Edits at the Interface of a Minibinder for RNA 2',3'-Cyclic Phosphodiesterase

The target is RNA 2',3'-cyclic phosphodiesterase from Rhodobacterales, possibly one domain of it: MRTFVALPLPDAIRDQVEQLQDGLRAGRAVAWDNLHLTLAFLDDQPVDRLEALHEALERLRPAPLELRLAGLEVYGAKKPSAVVLRAEGGAALTGLQANVMQAARMAGMDLPRRRFRPHVTIARFNAGSRGTEDAARIGAFLQARGDWATAPFEVDAYCLYASHLMRDGPWYEELGRYELASSHVA
The binder is a 66-residue minibinder, which starts as: MEDVRDLTPAQRALYNQILFEMQDLESRAEFREGLRDADDAEAFLIEQAEIYLGATARELREEARR

Where does the binder sit? It covers a face of the target built from strands (R2, F4, F41, D43, Y75, S81, T121, R124, F125, S163, L165, P170, Y172) and loops (among them R28, G76, K79, D110, P112, R114, R115, R117, N126, A127, R167). Arginines are plentiful here, with greasy and aromatic patches between them. Helix 1 of the starting binder lays F20 against the target's F4 and F41 and pairs E21 with R124. Helix 2 places L25 on L165, helix 3 places I51 beside G76 and K79, and helix 4 points E59 and E63 at R114, R115 and R117.

The structures and the effects described here all come from computer models, and no experiment has tested them. Each variant is compared with the parent, the best design up to that point.

1. What do Q23E, in the loop after helix 1, and R28E, in helix 2, do together? Predicted binding is improved, so both edits are carried into a new parent. Q23 only rests on the target's R124 and P170. E23 keeps that contact and adds a salt bridge with R124 and a hydrogen bond to Y172, while its backbone bonds to the target's R28. At binder position 28, arginine lies on L165; glutamate stays there and also pairs with R2. The likely reason is charge: acids suit a surface rich in arginine.

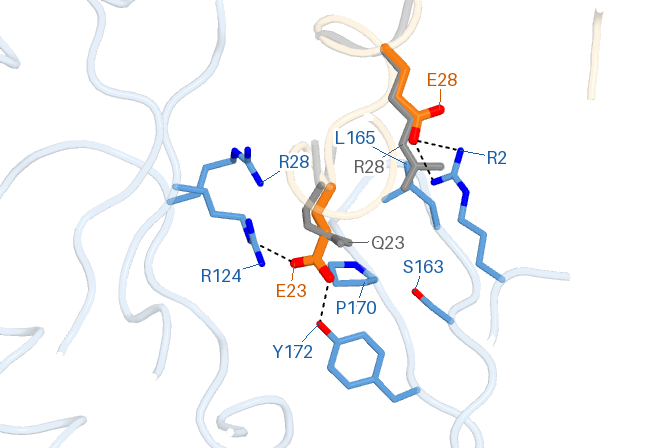
Q23E and R28E, with the old side chains in gray, the new ones in orange and target residues including R2, R124, L165 and Y172 in blue. Throughout, dashed lines are the polar contacts of just the one model drawn; only those that persist from model to model count as bonds in the text.

2. What if L25E and E28R, both in helix 2, are made in the parent? Predicted affinity is far lower, and the parent stays. L25 sits against the target's L165 and R167, but E25 keeps only a faint contact with L165. At position 28, the salt bridge with R2 gives way to an arginine facing an arginine, and repulsion between them probably contributes. E23 also loses its hydrogen bond to Y172.

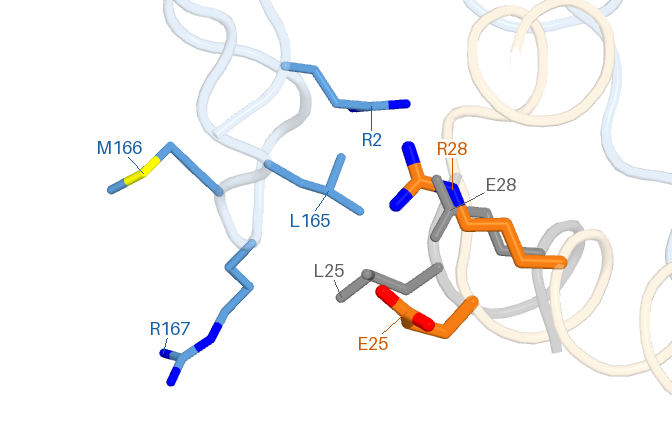
L25E and E28R, near the target's R2, L165, M166 and R167.

3. How does the parent respond to E30D in helix 2 and L53A in helix 3? This variant scores far below it, and the parent is kept. Neither original residue does much at the interface: E30 lightly meets the target's A127 and G128, and L53 grazes Y75. D30 has no lasting contact, while A53 lightly meets Y75 and R114. I51 also loses its contact with K79. These changes look too small to explain so large a drop.

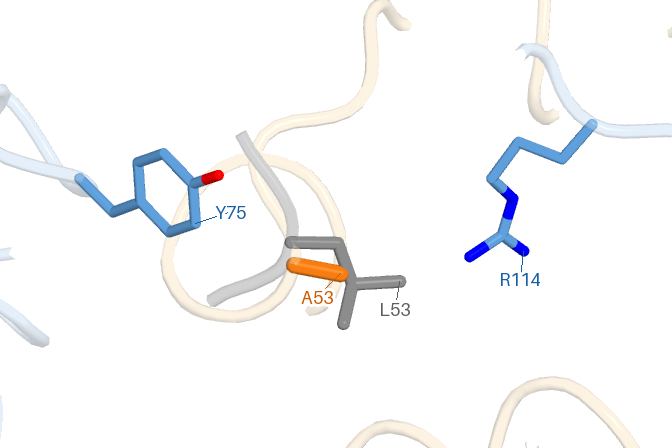
L53A, shown with the target's Y75 and R114.

4. Can aromatic side chains serve at E21F in helix 1 and Y52W in helix 3? The pair is expected to reduce affinity greatly, so the parent is unchanged. E21 forms a salt bridge with the target's R124 and a backbone hydrogen bond to it. F21 keeps only the backbone bond, and gains contact with Y75 and A82. W52 still covers S81, as Y52 does. Losing a negative charge opposite R124 is a plausible cause, though the tryptophan may share the blame.

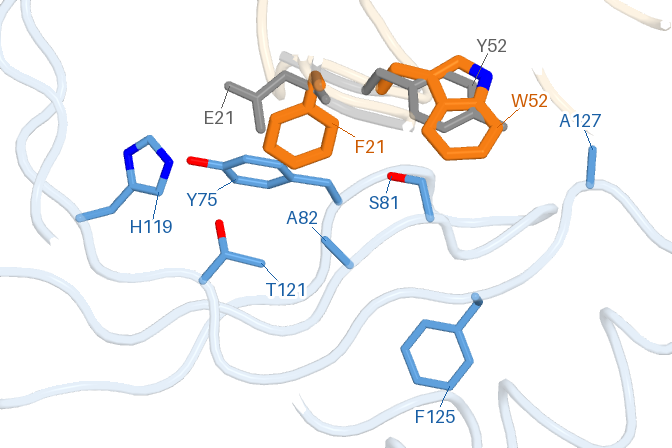
E21F and Y52W, with target residues including Y75, S81, A82 and T121.

5. What follows from I51G and Y52F, neighbors in helix 3? Predicted binding is reduced, and the parent remains. I51 touches the target's G76 and K79, and its backbone bonds to G76 and S81. G51 keeps only the bond to S81, perhaps because glycine has no side chain to fill the space. F52 still rests on S81. S27 and E30 gain hydrogen bonds to N126 and the backbone of G128, but contacts from A13, N16 and E59 are lost.

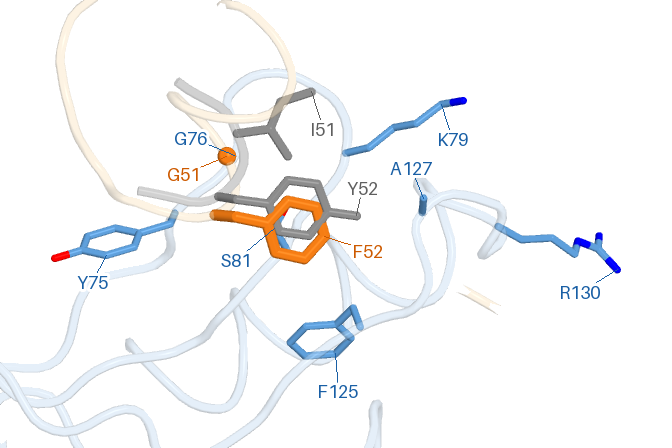
I51G and Y52F, near target residues including G76, K79, S81 and A127.

6. What happens with N16V in helix 1 and E63F in helix 4? The variant is expected to hurt binding badly, and the parent holds its place. In the parent, N16 lies on the target's F41 and D43 and hydrogen-bonds to D43, while E63 forms a salt bridge with R114. The model finds no reliable placement for the variant, so its new contacts can't be read. Both replacements are nonpolar and can't restore those polar links, which may be why it fails.

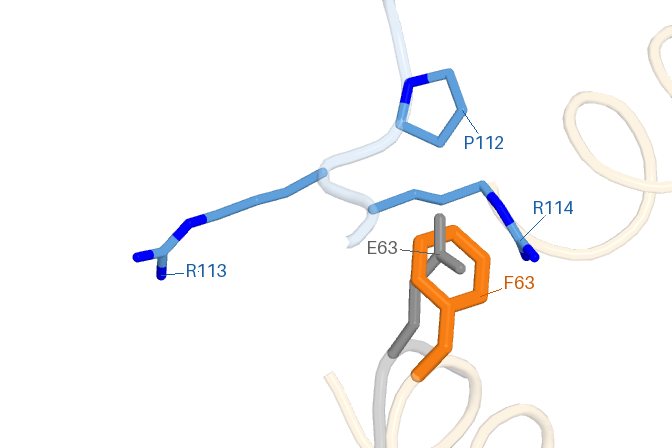
E63F, shown with the target's P112, R113 and R114.

7. And F20N in helix 1 with I51P in helix 3? Predicted affinity is far lower, leaving the parent in place. F20 nestles against the target's F4 and F41, and I51 holds G76, K79 and S81 through its side chain and backbone. With both replaced, the model no longer settles on a trustworthy bound position. Asparagine is smaller and more polar than phenylalanine, a poor match for two aromatic neighbors, but the proline could be just as much to blame.

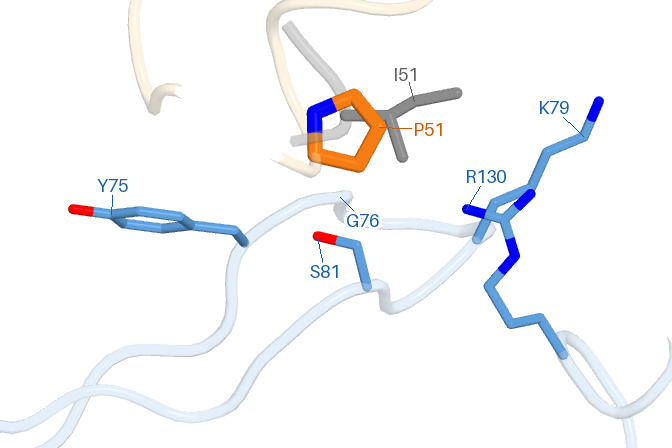
I51P, laid onto the earlier design's pose, with the target's Y75, G76, K79, S81 and R130.

8. How do E23K in the loop and E28M in helix 2 fare? They score far below the parent, which is kept. E23 pairs with the target's R124 and hydrogen-bonds to Y172; E28 pairs with R2 and lies on L165. The variant's placement is too uncertain to show what replaces these contacts. A lysine facing R124 would set positive against positive, a likely part of the trouble.

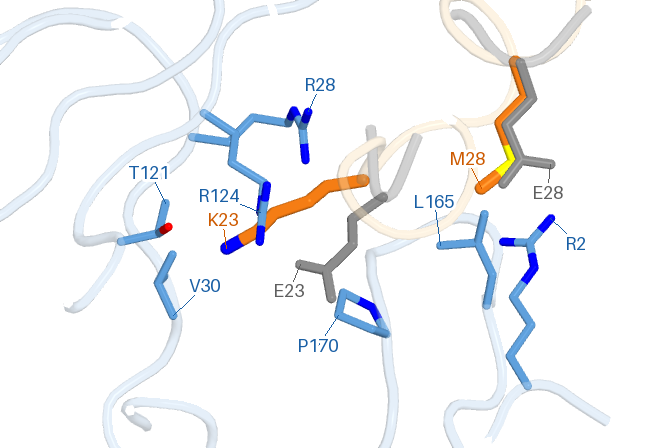
E23K and E28M, laid onto the earlier design's pose, with target residues including R2, R124, L165 and P170.

9. What comes of A13I in helix 1 and Y52A in helix 3? Predicted binding is greatly reduced, and the parent stands. A13 is a small residue touching the target's P112, while Y52 covers S81. The model gives the variant no dependable pose. Alanine lacks the ring that covers S81, which may matter, but the bulkier isoleucine can't be ruled out as the cause.

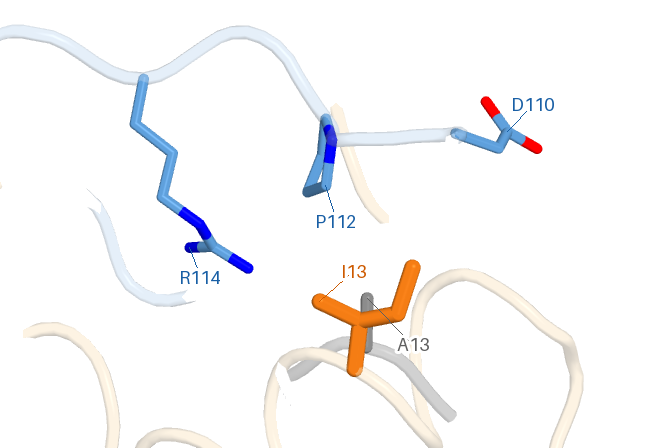
A13I, shown with the target's D110, P112 and R114.

10. Is the parent sensitive to F20Y in helix 1 together with L53F in helix 3? This pair is expected to reduce affinity sharply, and neither edit is kept. F20 sits against the target's F4 and F41; L53 makes only light contact with Y75. The bound position becomes unreliable. Tyrosine adds a polar hydroxyl to a ring among aromatic neighbors, a possible cause, but the larger side chain at position 53 may matter too.

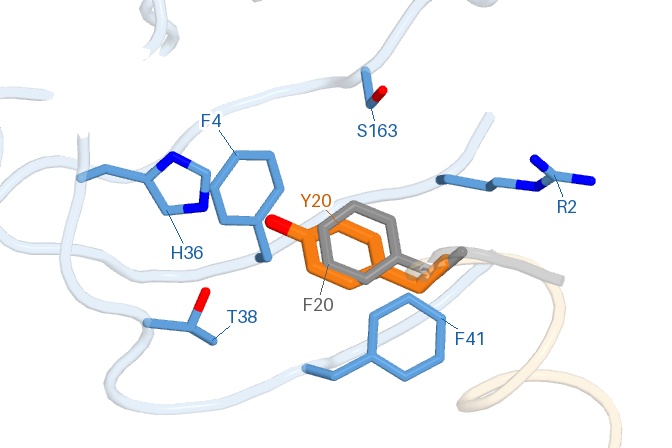
F20Y, laid onto the earlier design's pose, with target residues including F4, T38, F41 and S163.

11. What do E59R and L60M, side by side in helix 4, bring? Predicted affinity is far lower than the parent's, so the parent continues. E59 forms salt bridges with the target's R115 and R117, and L60 lightly meets R114. No clear pose emerges for the variant. Arginine at position 59 would face like charges where glutamate found opposite ones, which probably hurts.

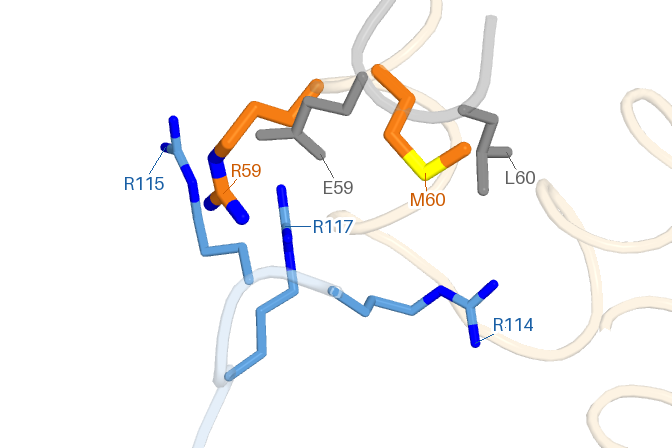
E59R and L60M, laid onto the earlier design's pose, with the target's R114, R115 and R117.

12. Could larger nonpolar groups work at E23L in the loop and E28W in helix 2? The variant scores far below the parent, which is retained. The parent's two glutamates form salt bridges with the target's R124 and R2, and E23 also bonds to Y172. The model can't place the variant with confidence. Neither leucine nor tryptophan carries a charge to answer those arginines, which is a reasonable explanation.

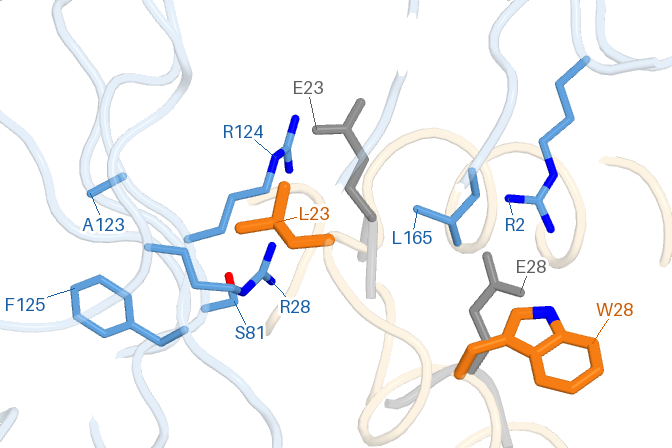
E23L and E28W, laid onto the earlier design's pose, with target residues including R2, R28, R124 and L165.

13. What is the effect of D24T in the loop and E63D in helix 4? The combination is expected to hurt considerably, and the parent stays. D24 lies against the target's R28, whereas T24 makes only slight contact with R28, N126 and L165. E63 loses its salt bridge with R114, as D63 merely skims R113 to R115. The backbone bonds from M22 and E23 to the target's R28 also vanish. Removing the negative charge beside R28 may weaken this corner.

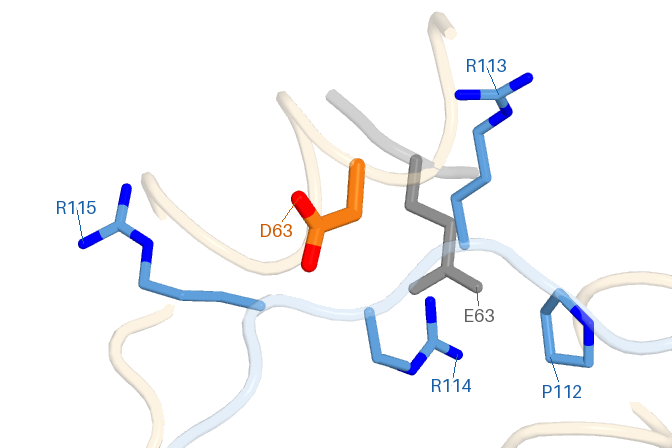
E63D, shown with the target's P112, R113, R114 and R115.

14. And when E63D is paired with L60M, also in helix 4? Predicted binding is reduced, less severely than in the previous variant, and the parent remains. D63 still touches the target's R114 but moves its salt bridge to R115, and its side chain bonds to the R115 backbone. M60 loses the light contact L60 had with R114. Elsewhere, S27 gains a bond to N126, while G54 loses its backbone bond to R117. With gains and losses so mixed, the contacts don't settle the cause.

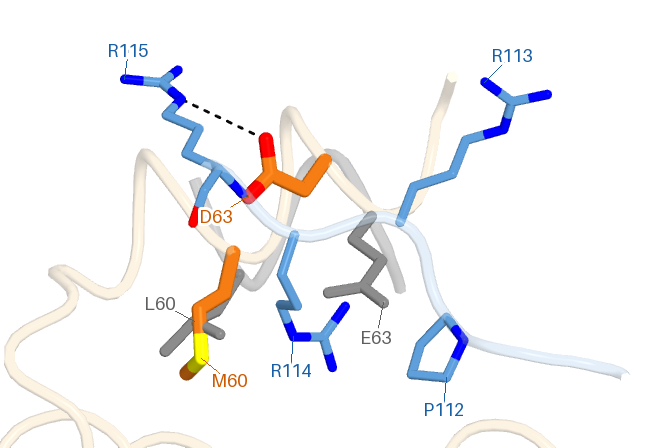
L60M and E63D, near the target's P112, R113, R114 and R115.

15. What do L19T in helix 1 and A49G in helix 3 change? Predicted affinity is higher, and both edits enter a new parent, alongside E23 and E28. L19 only grazes the target's R2, whereas T19 hydrogen-bonds to it, and a polar side chain plausibly suits that arginine better. Position 49 touches nothing on the target before or after. F20 now also reaches R2 and S163, and Y52 reaches A127, although E28 gives up its salt bridge with R2.

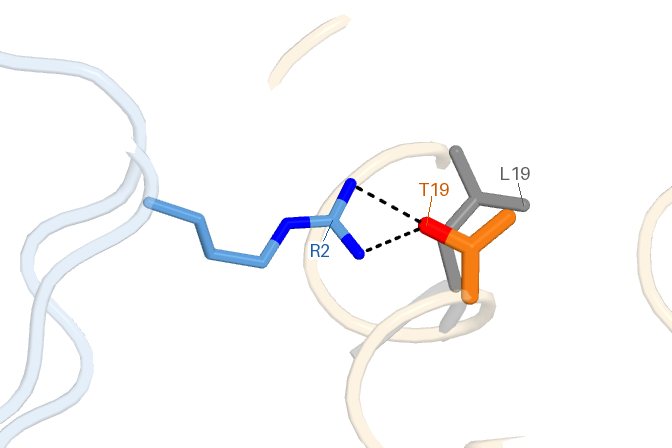
L19T, shown with the target's R2.

16. How does this parent take E23D in the loop and E59K in helix 4? Predicted binding is greatly reduced, and the parent is kept. E23 pairs with the target's R124 and bonds to Y172; E59 pairs with R117 and bonds through its side chain to the R115 backbone. The variant's pose can't be trusted. Lysine at position 59 would put a positive charge near R115 and R117, a likely problem, though the shorter aspartate may also contribute.

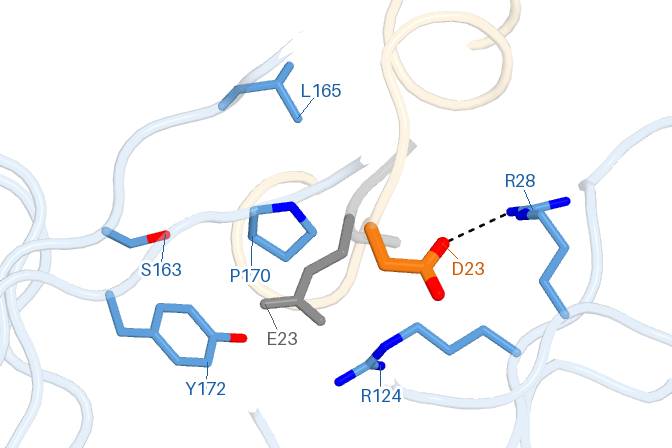
E23D, near target residues including R124, L165, P170 and Y172.

17. What if I51M in helix 3 is joined by E63D in helix 4? Predicted binding is essentially unchanged, so the parent stays as it is. M51 keeps the backbone bonds to the target's G76 and S81 and adds contact with K79. D63 keeps the contacts with P112 and R114, salt bridge included. E28 regains its pairing with R2, while Y52 loses A127. Both edits preserve the basic character of the side chain, nonpolar at 51 and negative at 63, which may be why little shifts.

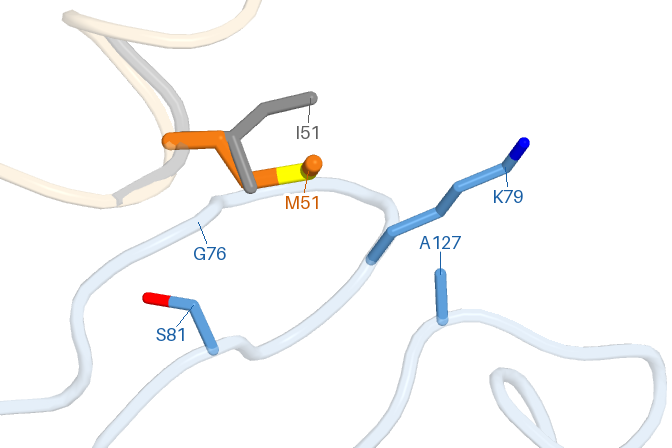
I51M, shown with the target's G76, K79, S81 and A127.

Which design stands at the end? It is the parent carrying L19T, Q23E, R28E and A49G, with predicted binding far better than the starting design's: MEDVRDLTPAQRALYNQITFEMEDLESEAEFREGLRDADDAEAFLIEQGEIYLGATARELREEARR

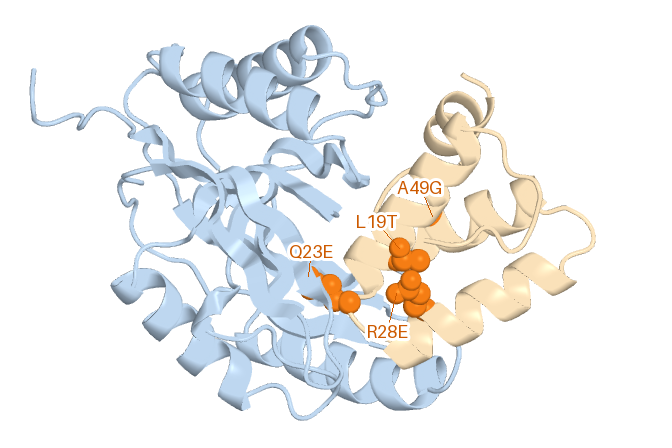
The whole final complex, with the target in pale blue, the binder in pale orange and the side chains that differ from the start as orange spheres.

What does this target want from a binder? Above all, the predictions favor negative side chains facing its arginines. E21 and E23 meet R124, E59 meets R117, and E63 meets R114. Positive or nonpolar replacements at these positions all came out far worse, though always alongside a second edit. Aspartate is not a safe stand-in at 23, and at 63 its fate varied with its partner. D24 beside the target's R28 follows the same pattern on thinner evidence.

Between the charges, the predictions favor a phenylalanine at 20 against F4 and F41, a leucine at 25 against L165 and R167, and a nonpolar side chain at 51, where methionine appears tolerated but glycine and proline do not. Y52 is best left alone, since no replacement tried there did well. Polar groups suit two spots: N16 beside D43, and T19 beside R2.

Some doubts remain. Glutamate at 28 arrived with a gain, but its pairing with R2 comes and goes, and A49G touches nothing, so its share is unknown. Every variant combined two edits, so these are patterns rather than isolated effects. The safest reading is to avoid positive charge near the arginines, polar groups in the aromatic pocket, and helix-3 edits that disturb the contacts with G76 and S81.